# Mutating a nanobody against a phage tail assembly protein

A glutamate stands out at this site on the target, a phage tail assembly protein: it places a negative charge beside a greasy, helical patch of methionine, valine and alanine.

Target sequence: MSSKTKTANDHVIERDGYAEVTLTRPRQVNGVETAVLRMREPTVEDMERFQDDKGSDAQREVRMIANLCEIPPDDLRKLPLRDYARLQSGVALFTT

Starting nanobody: EVQLVESGGGLVQAGGSLRLSCVASGITVRDAILAWYRQPPGNERDWVATIFFGITAYADSVKGRFTVSRDNAKNTLYLQMNSLEPEDTATYYCWDKLRSIWGQGTLVTVSS

In silico complex, binder last:
Amino acid sequence: MSSKTKTANDHVIERDGYAEVTLTRPRQVNGVETAVLRMREPTVEDMERFQDDKGSDAQREVRMIANLCEIPPDDLRKLPLRDYARLQSGVALFTT
Amino acid sequence: EVQLVESGGGLVQAGGSLRLSCVASGITVRDAILAWYRQPPGNERDWVATIFFGITAYADSVKGRFTVSRDNAKNTLYLQMNSLEPEDTATYYCWDKLRSIWGQGTLVTVSS
């Protein structure tokens, strides 16, 4: 390996400072047909903001993932659970 | 001041089960990135499992046998270990990623 690729599984590829998360098929996200979402690595400041967020644990998690992917939370909420699980795997890449 | 205190280790027969606890103070486990690591005798610490929000991850060697969880009311992290093998023998540590704080460890010995 020369190029900085760290694969958590078949759907998540770590790049320099972000993860690429491949959806099960192209989805309409933020008005654009999208097959791969970029998820930035959270900073300490991001972690502080996410910890201060309000609502249920599930609501806070959706907003966190939406923020890291820079997409509207409502578009994230409309994704099938299989695609949401892939985004969770993207977050998991940065927690280890 | 952040402290993590592990307990629940002991001697168990292969195929058995054991649940480890990590009681936290100075942080709220609900929002922390918390992990279990283990150090087999004479070896380096190896990552076992991590929990953050509702997201969990496991080392391949424990996937399907171990489950990480937490109880927010008790501010406690758990590791449920099933189908234990002698290779699981190690000192198990709780770890807070953001603060780089380790617990003291709890010894698990799996006998054949």

Nothing here was measured experimentally; structures and binding effects alike are computational predictions. Numbering is sequential along each chain rather than by an antibody scheme.

Initially, the binder's CDR2 loop met that glutamate, Glu61, and covered target Met47, Met64, Val91 and Ala92. CDR1 faced target Gln51, Asp57 and Arg60, while CDR3 reached target Met47 and Thr95. Every mutation was in the binder, and each mutant was built from and compared with the reference, the best design so far.

Mutant 1. The combination p.Asp31Asn/p.Phe53Gln/p.Leu98Ile, spanning all three CDRs, was predicted to weaken binding greatly. Binder Asp31 had formed a salt bridge with target Arg60, while Phe53 had lain against target Arg60, Glu61 and Met64, and Leu98 against target Met47. The mutant could not be placed reliably, so its contacts were unknown. Losing both a charge pair and nonpolar cover was a plausible cause.

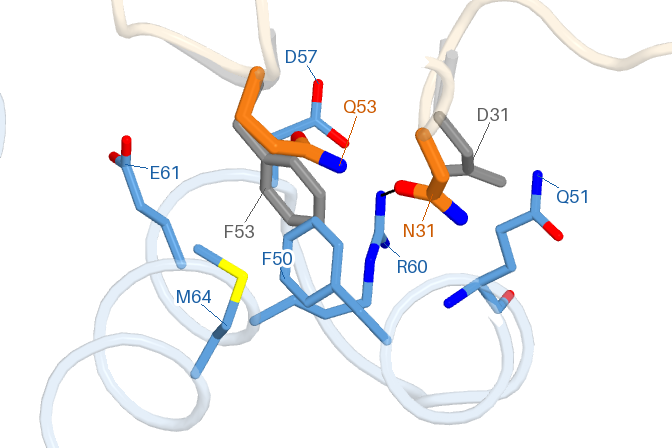
Mutations p.Asp31Asn/p.Phe53Gln near target Gln51, Arg60, Glu61 and Met64, with old side chains gray, new ones orange and target residues blue. Throughout, dashed lines are the polar contacts of just the one model drawn; the text follows the consensus of the predictions, so the two can differ.

Mutant 2. With p.Phe53Leu/p.Gly54Leu/p.Leu98Val, the modelled interface improved, and this became the reference. In CDR2, Leu53 touched target Phe50 and Glu61. Leu54 kept glycine's backbone hydrogen bond to target Glu61 and added packing against target Asp57 and Ala58. That extra surface may have outweighed two losses: Val98 in CDR3 let go of target Met47, and binder Asp31 lost its backbone hydrogen bond to target Gln51.

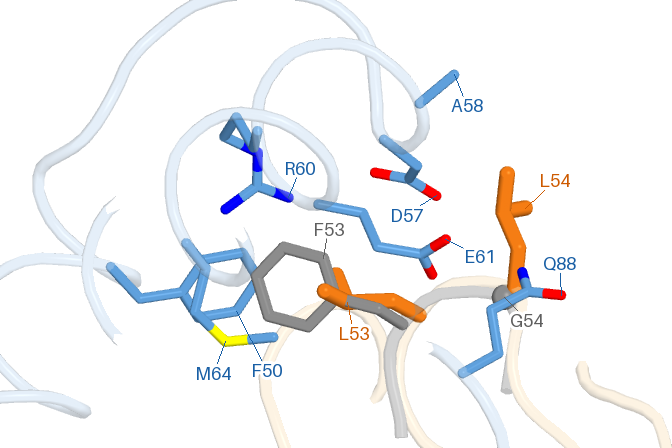
Mutations p.Phe53Leu/p.Gly54Leu beside target Phe50, Asp57, Ala58 and Glu61.

Mutant 3. By the model, p.Arg30Gly/p.Ile55Asn was far less likely to bind. Arg30 in CDR1 had paired with target Asp57, and Ile55 in CDR2 had nestled among target Glu61, Gln88, Val91 and Ala92. No dependable complex emerged. Asparagine probably suited that partly greasy surface poorly, although glycine may also have loosened CDR1.

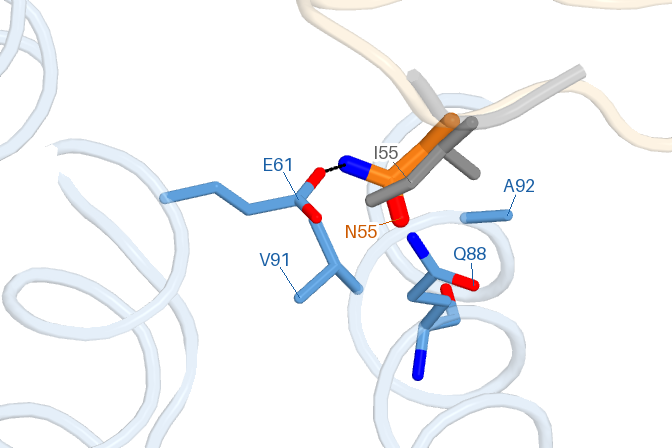
Mutation p.Ile55Asn among target Glu61, Gln88, Val91 and Ala92.

Mutant 4. The modelled interface deteriorated sharply with p.Phe52Arg/p.Arg99Ser. Phe52 in CDR2 had covered target Met47, Phe50, Met64, Val91 and Thr95, whereas Arg99 in CDR3 had no lasting partner. The mutant's position was uncertain, but the cost of burying a charge on nonpolar surface made Arg52 the likelier culprit.

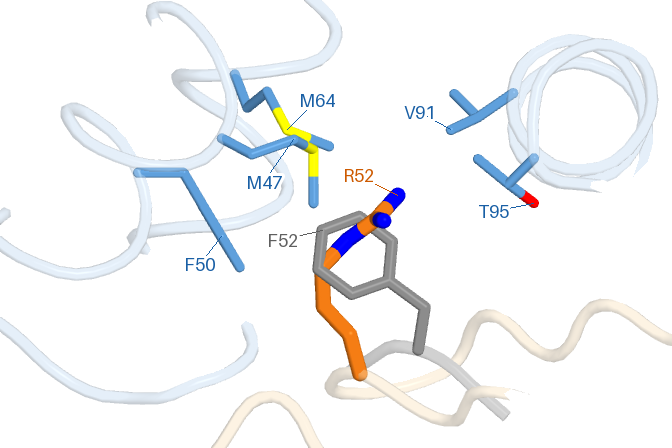
Mutation p.Phe52Arg with target Met47, Phe50, Met64 and Val91.

Mutant 5. The pair p.Arg30Ser/p.Thr50Ser was predicted to strengthen binding and was carried forward. Ser30 gave up arginine's salt bridge to target Asp57 and hydrogen bond to target Gly55, but removed a positive charge from beside target Arg60. In CDR2, Thr50 had only grazed the target; Ser50 packed against target Thr95 and hydrogen-bonded to its side chain and backbone. Binder Trp95 and Lys97 also gained contacts at the target's C-terminal end. Reduced repulsion, a closer polar fit or both could explain the gain.

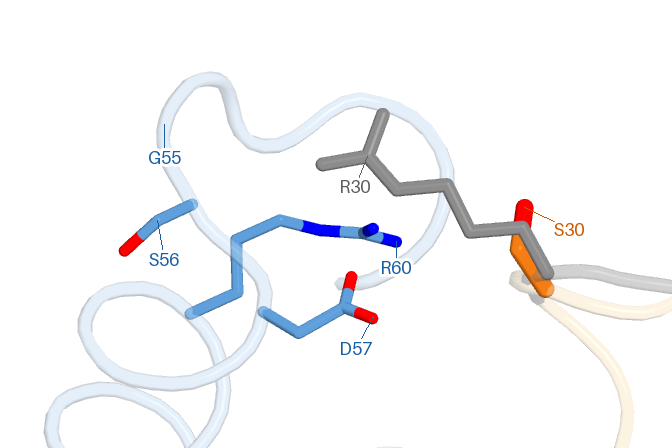
Mutation p.Arg30Ser near target Gly55, Asp57 and Arg60.

Mutant 6. In CDR3, p.Trp95Glu/p.Lys97Phe made the modelled interface deteriorate severely. Glu95 lost tryptophan's contact with target Thr96. Phe97 still touched target Thr95, but its ring could not donate lysine's hydrogen bonds to the backbone of target Phe94 and Thr96. Binder Ser50 also lost part of its hold on target Thr95, suggesting that these contacts supported one another.

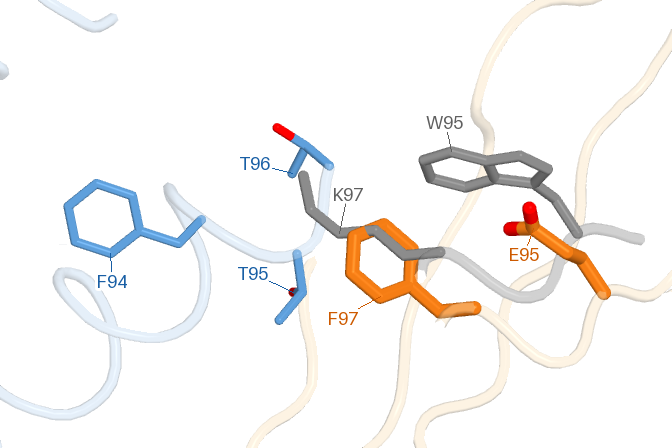
Mutations p.Trp95Glu/p.Lys97Phe beside target Phe94, Thr95 and Thr96.

Mutant 7. Predicted binding weakened greatly with p.Ile33Gly/p.Leu54Phe. Ile33 in CDR1 had bridged target Met47 and Thr95, and binder Leu54 had rested on target Asp57 and Ala58. The model found no convincing arrangement. Glycine may have left a gap, or the rigid ring may have fitted poorly where leucine had sat.

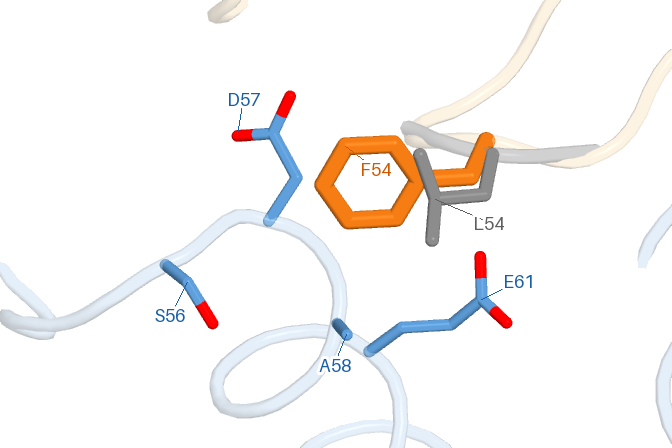
Mutation p.Leu54Phe, overlaid on the reference pose, with target Asp57, Ala58 and Glu61.

Mutant 8. The CDR2 pair p.Leu54Arg/p.Ile55Gln was much less likely to bind, by the model. Arginine might have seemed a natural partner for target Asp57 and Glu61, but no trustworthy pose supported such a pairing. Both mutations replaced branched hydrocarbon with flexible polar groups, probably sacrificing packing on target Ala58, Val91 and Ala92.

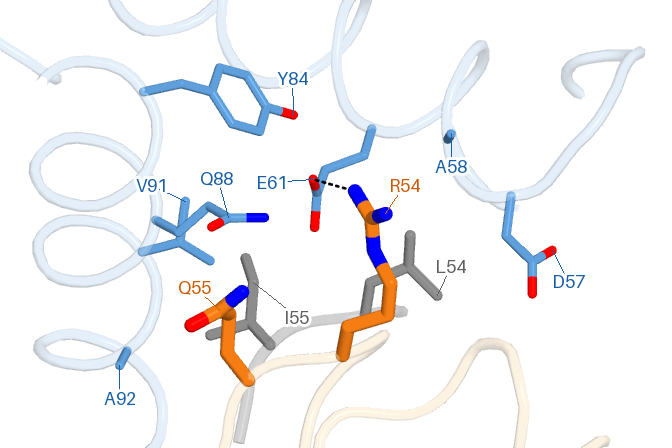
Mutations p.Leu54Arg/p.Ile55Gln near target Asp57, Glu61, Gln88 and Val91.

Mutant 9. Introducing p.Asp31Arg/p.Phe52Ser was predicted to weaken binding severely. The CDR1 mutation reversed a charge that had complemented target Arg60, and the CDR2 mutation removed the ring covering target Met47, Met64 and Val91. Repulsion and an unfilled hydrophobic space were both possible, though the new contacts could not be established.

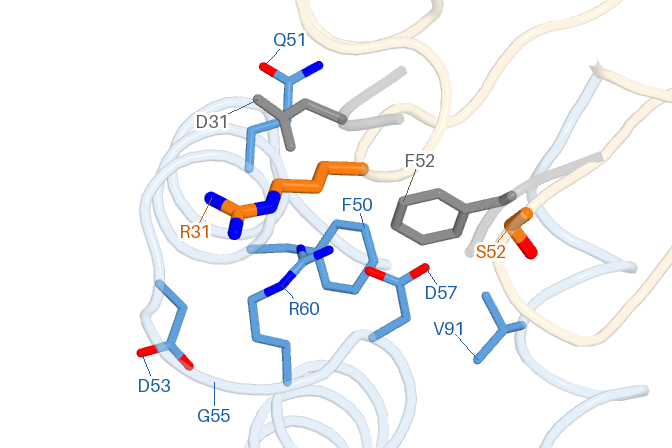
Mutations p.Asp31Arg/p.Phe52Ser with target Gln51, Asp57, Arg60 and Val91.

Mutant 10. With p.Ile55Thr/p.Ala57Pro in CDR2, the modelled interface deteriorated markedly. Thr55 still touched target Gln88, Val91 and Ala92, and traded packing on target Glu61 for hydrogen bonds. Pro57 leaned on target Ala92, which alanine had only brushed. These contacts did not explain the loss; the cost of stripping water from a hydroxyl, or strain from proline, may have contributed.

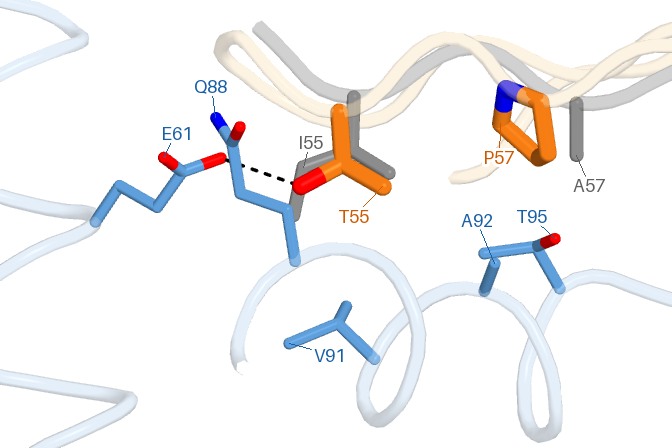
Mutations p.Ile55Thr/p.Ala57Pro beside target Glu61, Gln88, Val91 and Ala92.

Mutant 11. The model rated p.Phe52Asn/p.Ile55Lys far less likely to bind. Binder Phe52 and Ile55 had both met target Val91, together covering the patch from target Met47 to Ala92. No reliable placement was found, presumably because an amide and a charged amine gain little by leaving water for such a surface.

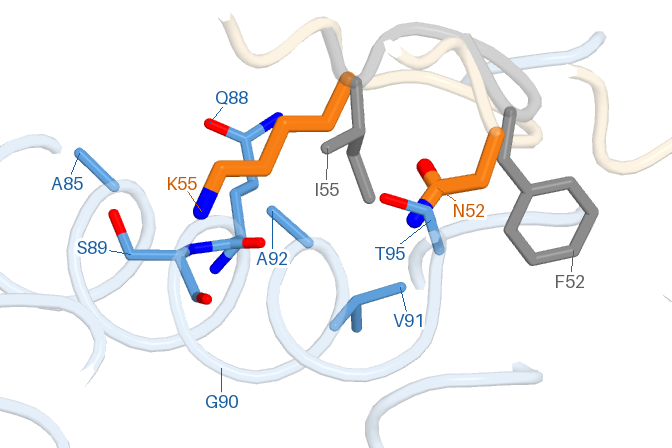
Mutations p.Phe52Asn/p.Ile55Lys, overlaid on the reference pose, near target Gln88, Val91 and Ala92.

Mutant 12. A large weakening of binding was predicted for p.Ser30Pro/p.Trp95Leu. Pro30 lost only serine's faint contact with target Arg60, though it may have constrained CDR1. In CDR3, Leu95 no longer reached target Thr96, and Lys97 lost its hydrogen bond and packing with target Phe94. As in mutant 6, replacing tryptophan coincided with a looser hold on the target's C-terminus.

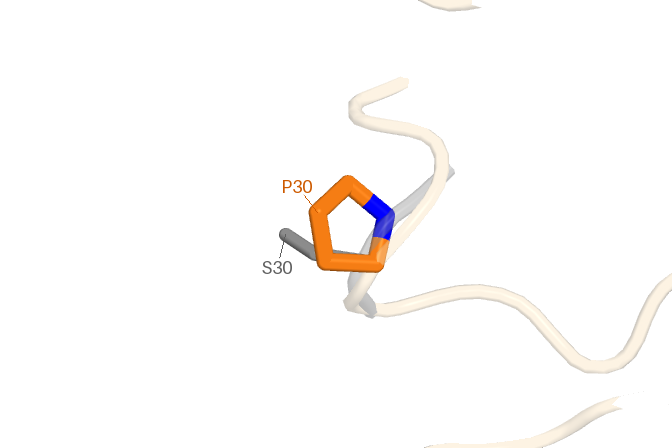
Mutation p.Ser30Pro, with no target residue near enough to draw.

Mutant 13. Restoring two starting residues, p.Ser50Thr/p.Leu54Gly, left the design much less likely to bind, by the model. Glycine removed the side chain lying on target Asp57 and Ala58, and threonine's extra methyl may have disturbed serine's hydrogen bonds to target Thr95. The pose was unresolved, although the starting design had accommodated both residues, so their effects probably depended on context.

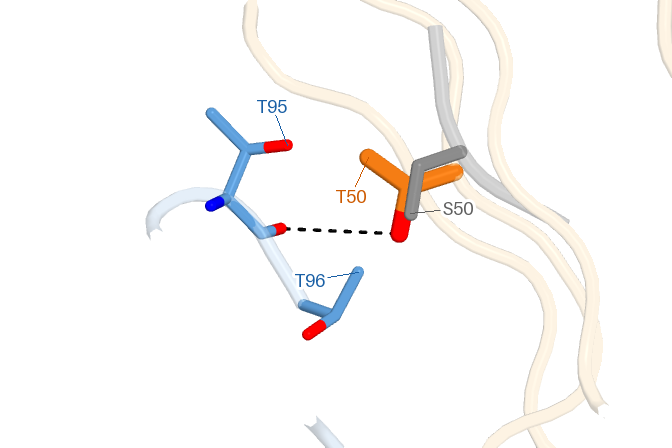
Mutation p.Ser50Thr beside target Thr95 and Thr96.

Mutant 14. The modelled interface deteriorated greatly with p.Asp31Tyr/p.Ile55Val. Binder Tyr31 lay against target Gln51 and Arg60 without aspartate's salt bridge. Val55, a carbon smaller than isoleucine, retained target Gln88, Val91 and Ala92 but lost Glu61, against which binder Leu54 now packed. Added bulk in CDR1 or a looser fit in CDR2 could have been responsible.

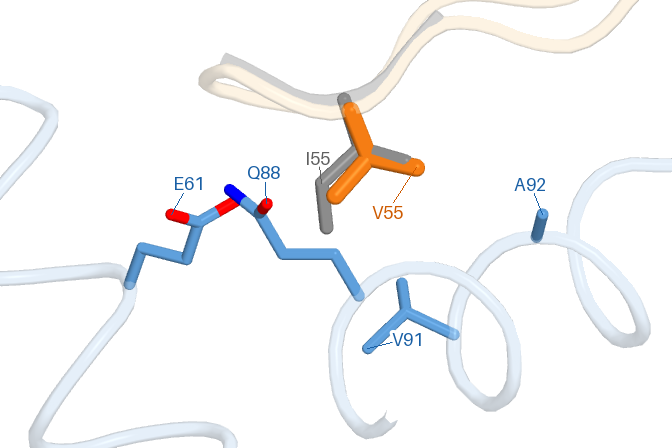
Mutation p.Ile55Val among target Glu61, Gln88, Val91 and Ala92.

Mutant 15. The CDR2 combination p.Phe52Met/p.Leu53Ile/p.Ile55Leu was predicted to weaken binding sharply. The original side chains had covered much of the helical site, including target Met47, Glu61, Met64 and Val91. All the replacements were hydrophobic, yet the model could not settle on a complex. This suggested that shape and branching mattered as well as greasiness.

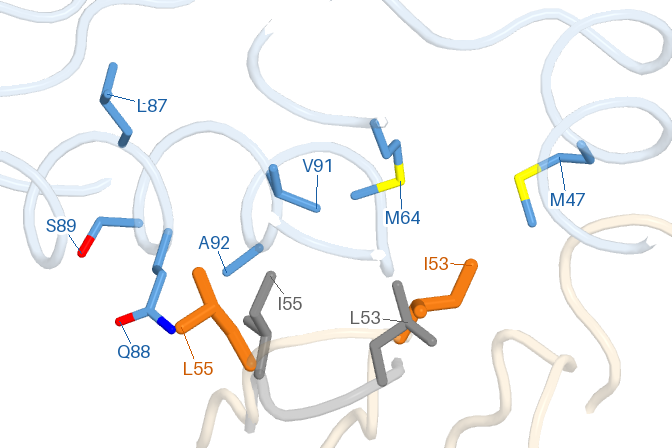
Mutations p.Leu53Ile/p.Ile55Leu, overlaid on the reference pose, with target Met47, Met64, Gln88 and Val91.

Mutant 16. Carrying p.Phe52Gln/p.Leu53Met in CDR2, the binder was far less likely to bind, by the model. Gln52 kept target Met64 but lost Met47 and Val91. Met53 preserved leucine's contacts with target Arg60, Glu61 and Met64, losing Asp57. Poorer coverage of the hydrophobic patch was the simplest reading.

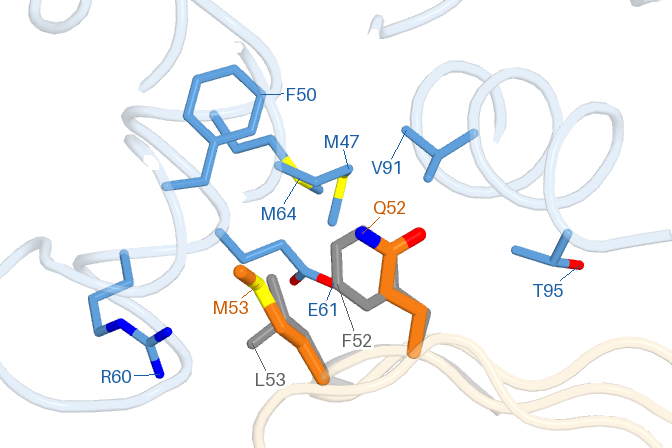
Mutations p.Phe52Gln/p.Leu53Met near target Met47, Arg60, Met64 and Val91.

Mutant 17. With p.Asp31Gly/p.Phe52Leu, predicted binding strengthened, and both mutations were kept. In CDR2, Leu52 stayed on target Met47 and Met64 and exchanged target Val91 for Thr95. Gly31 surrendered the salt bridge to target Arg60, but binder Thr28 and Ser30 gained backbone hydrogen bonds to target Gln51, and Ser30 also bonded to that arginine. Glycine may have let CDR1 settle while leucine kept the methionines covered, offsetting some packing lost by binder Lys97.

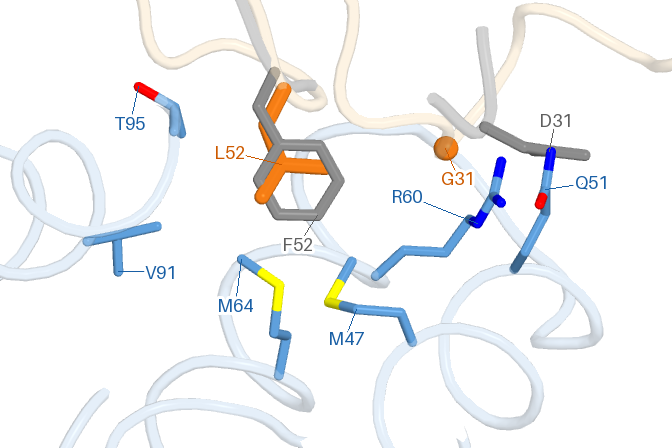
Mutations p.Asp31Gly/p.Phe52Leu with target Met47, Gln51, Arg60 and Met64.

Mutant 17 was the best design overall. By the model, it was far more likely to bind than the starting nanobody, and its interface was predicted with confidence. From mutants 2, 5 and 17 it had accumulated p.Arg30Ser/p.Asp31Gly/p.Thr50Ser/p.Phe52Leu/p.Phe53Leu/p.Gly54Leu/p.Leu98Val.

Final sequence: EVQLVESGGGLVQAGGSLRLSCVASGITVSGAILAWYRQPPGNERDWVASILLLITAYADSVKGRFTVSRDNAKNTLYLQMNSLEPEDTATYYCWDKVRSIWGQGTLVTVSS

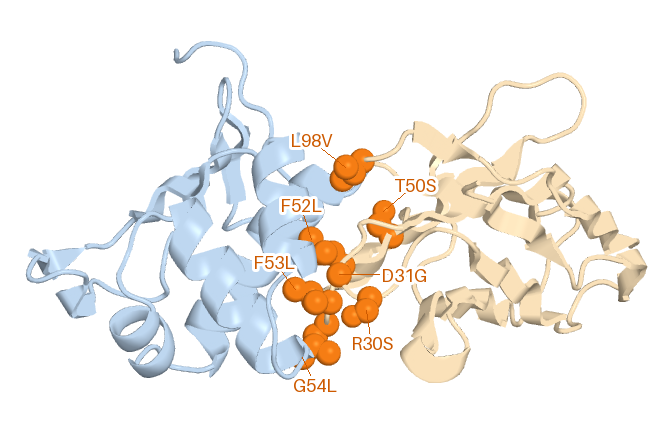
The whole final complex, with the target pale blue, the binder pale orange and side chains that differ from the start as orange spheres.

Because mutations always came in groups, the preferences of individual positions remain inferences. Above all, the predictions favored a hydrophobic, closely fitted CDR2: Leu52 on target Met47 and Met64, Leu53 along target Arg60, Glu61 and Met64, Leu54 on target Asp57 and Ala58, and Ile55 against target Gln88, Val91 and Ala92. Target Glu61 was met by packing and a backbone hydrogen bond, without an opposing charge. Every mutant that replaced binder Ile55 fared much worse, even with valine or leucine.

Around that core, the predictions favored small residues at binder positions 30 and 31, with CDR1 hydrogen-bonding to target Gln51 and Arg60. At the target's C-terminus they favored hydrogen bonds from binder Ser50 and Lys97, backed by the rings of Trp47 and Trp95. Binder Ile33 and Val98 added cover on target Met47 in the final model, while framework Arg70 paired with target Asp57 and CDR3 Arg99 bonded to target Gln51.

The predictions argued against polar or charged side chains at binder positions 52 to 55, bulky ones at 31, and the loss of Trp95 or Lys97. Salt bridges from CDR1 proved dispensable in the model, which favored well-shaped nonpolar packing bordered by hydrogen bonds.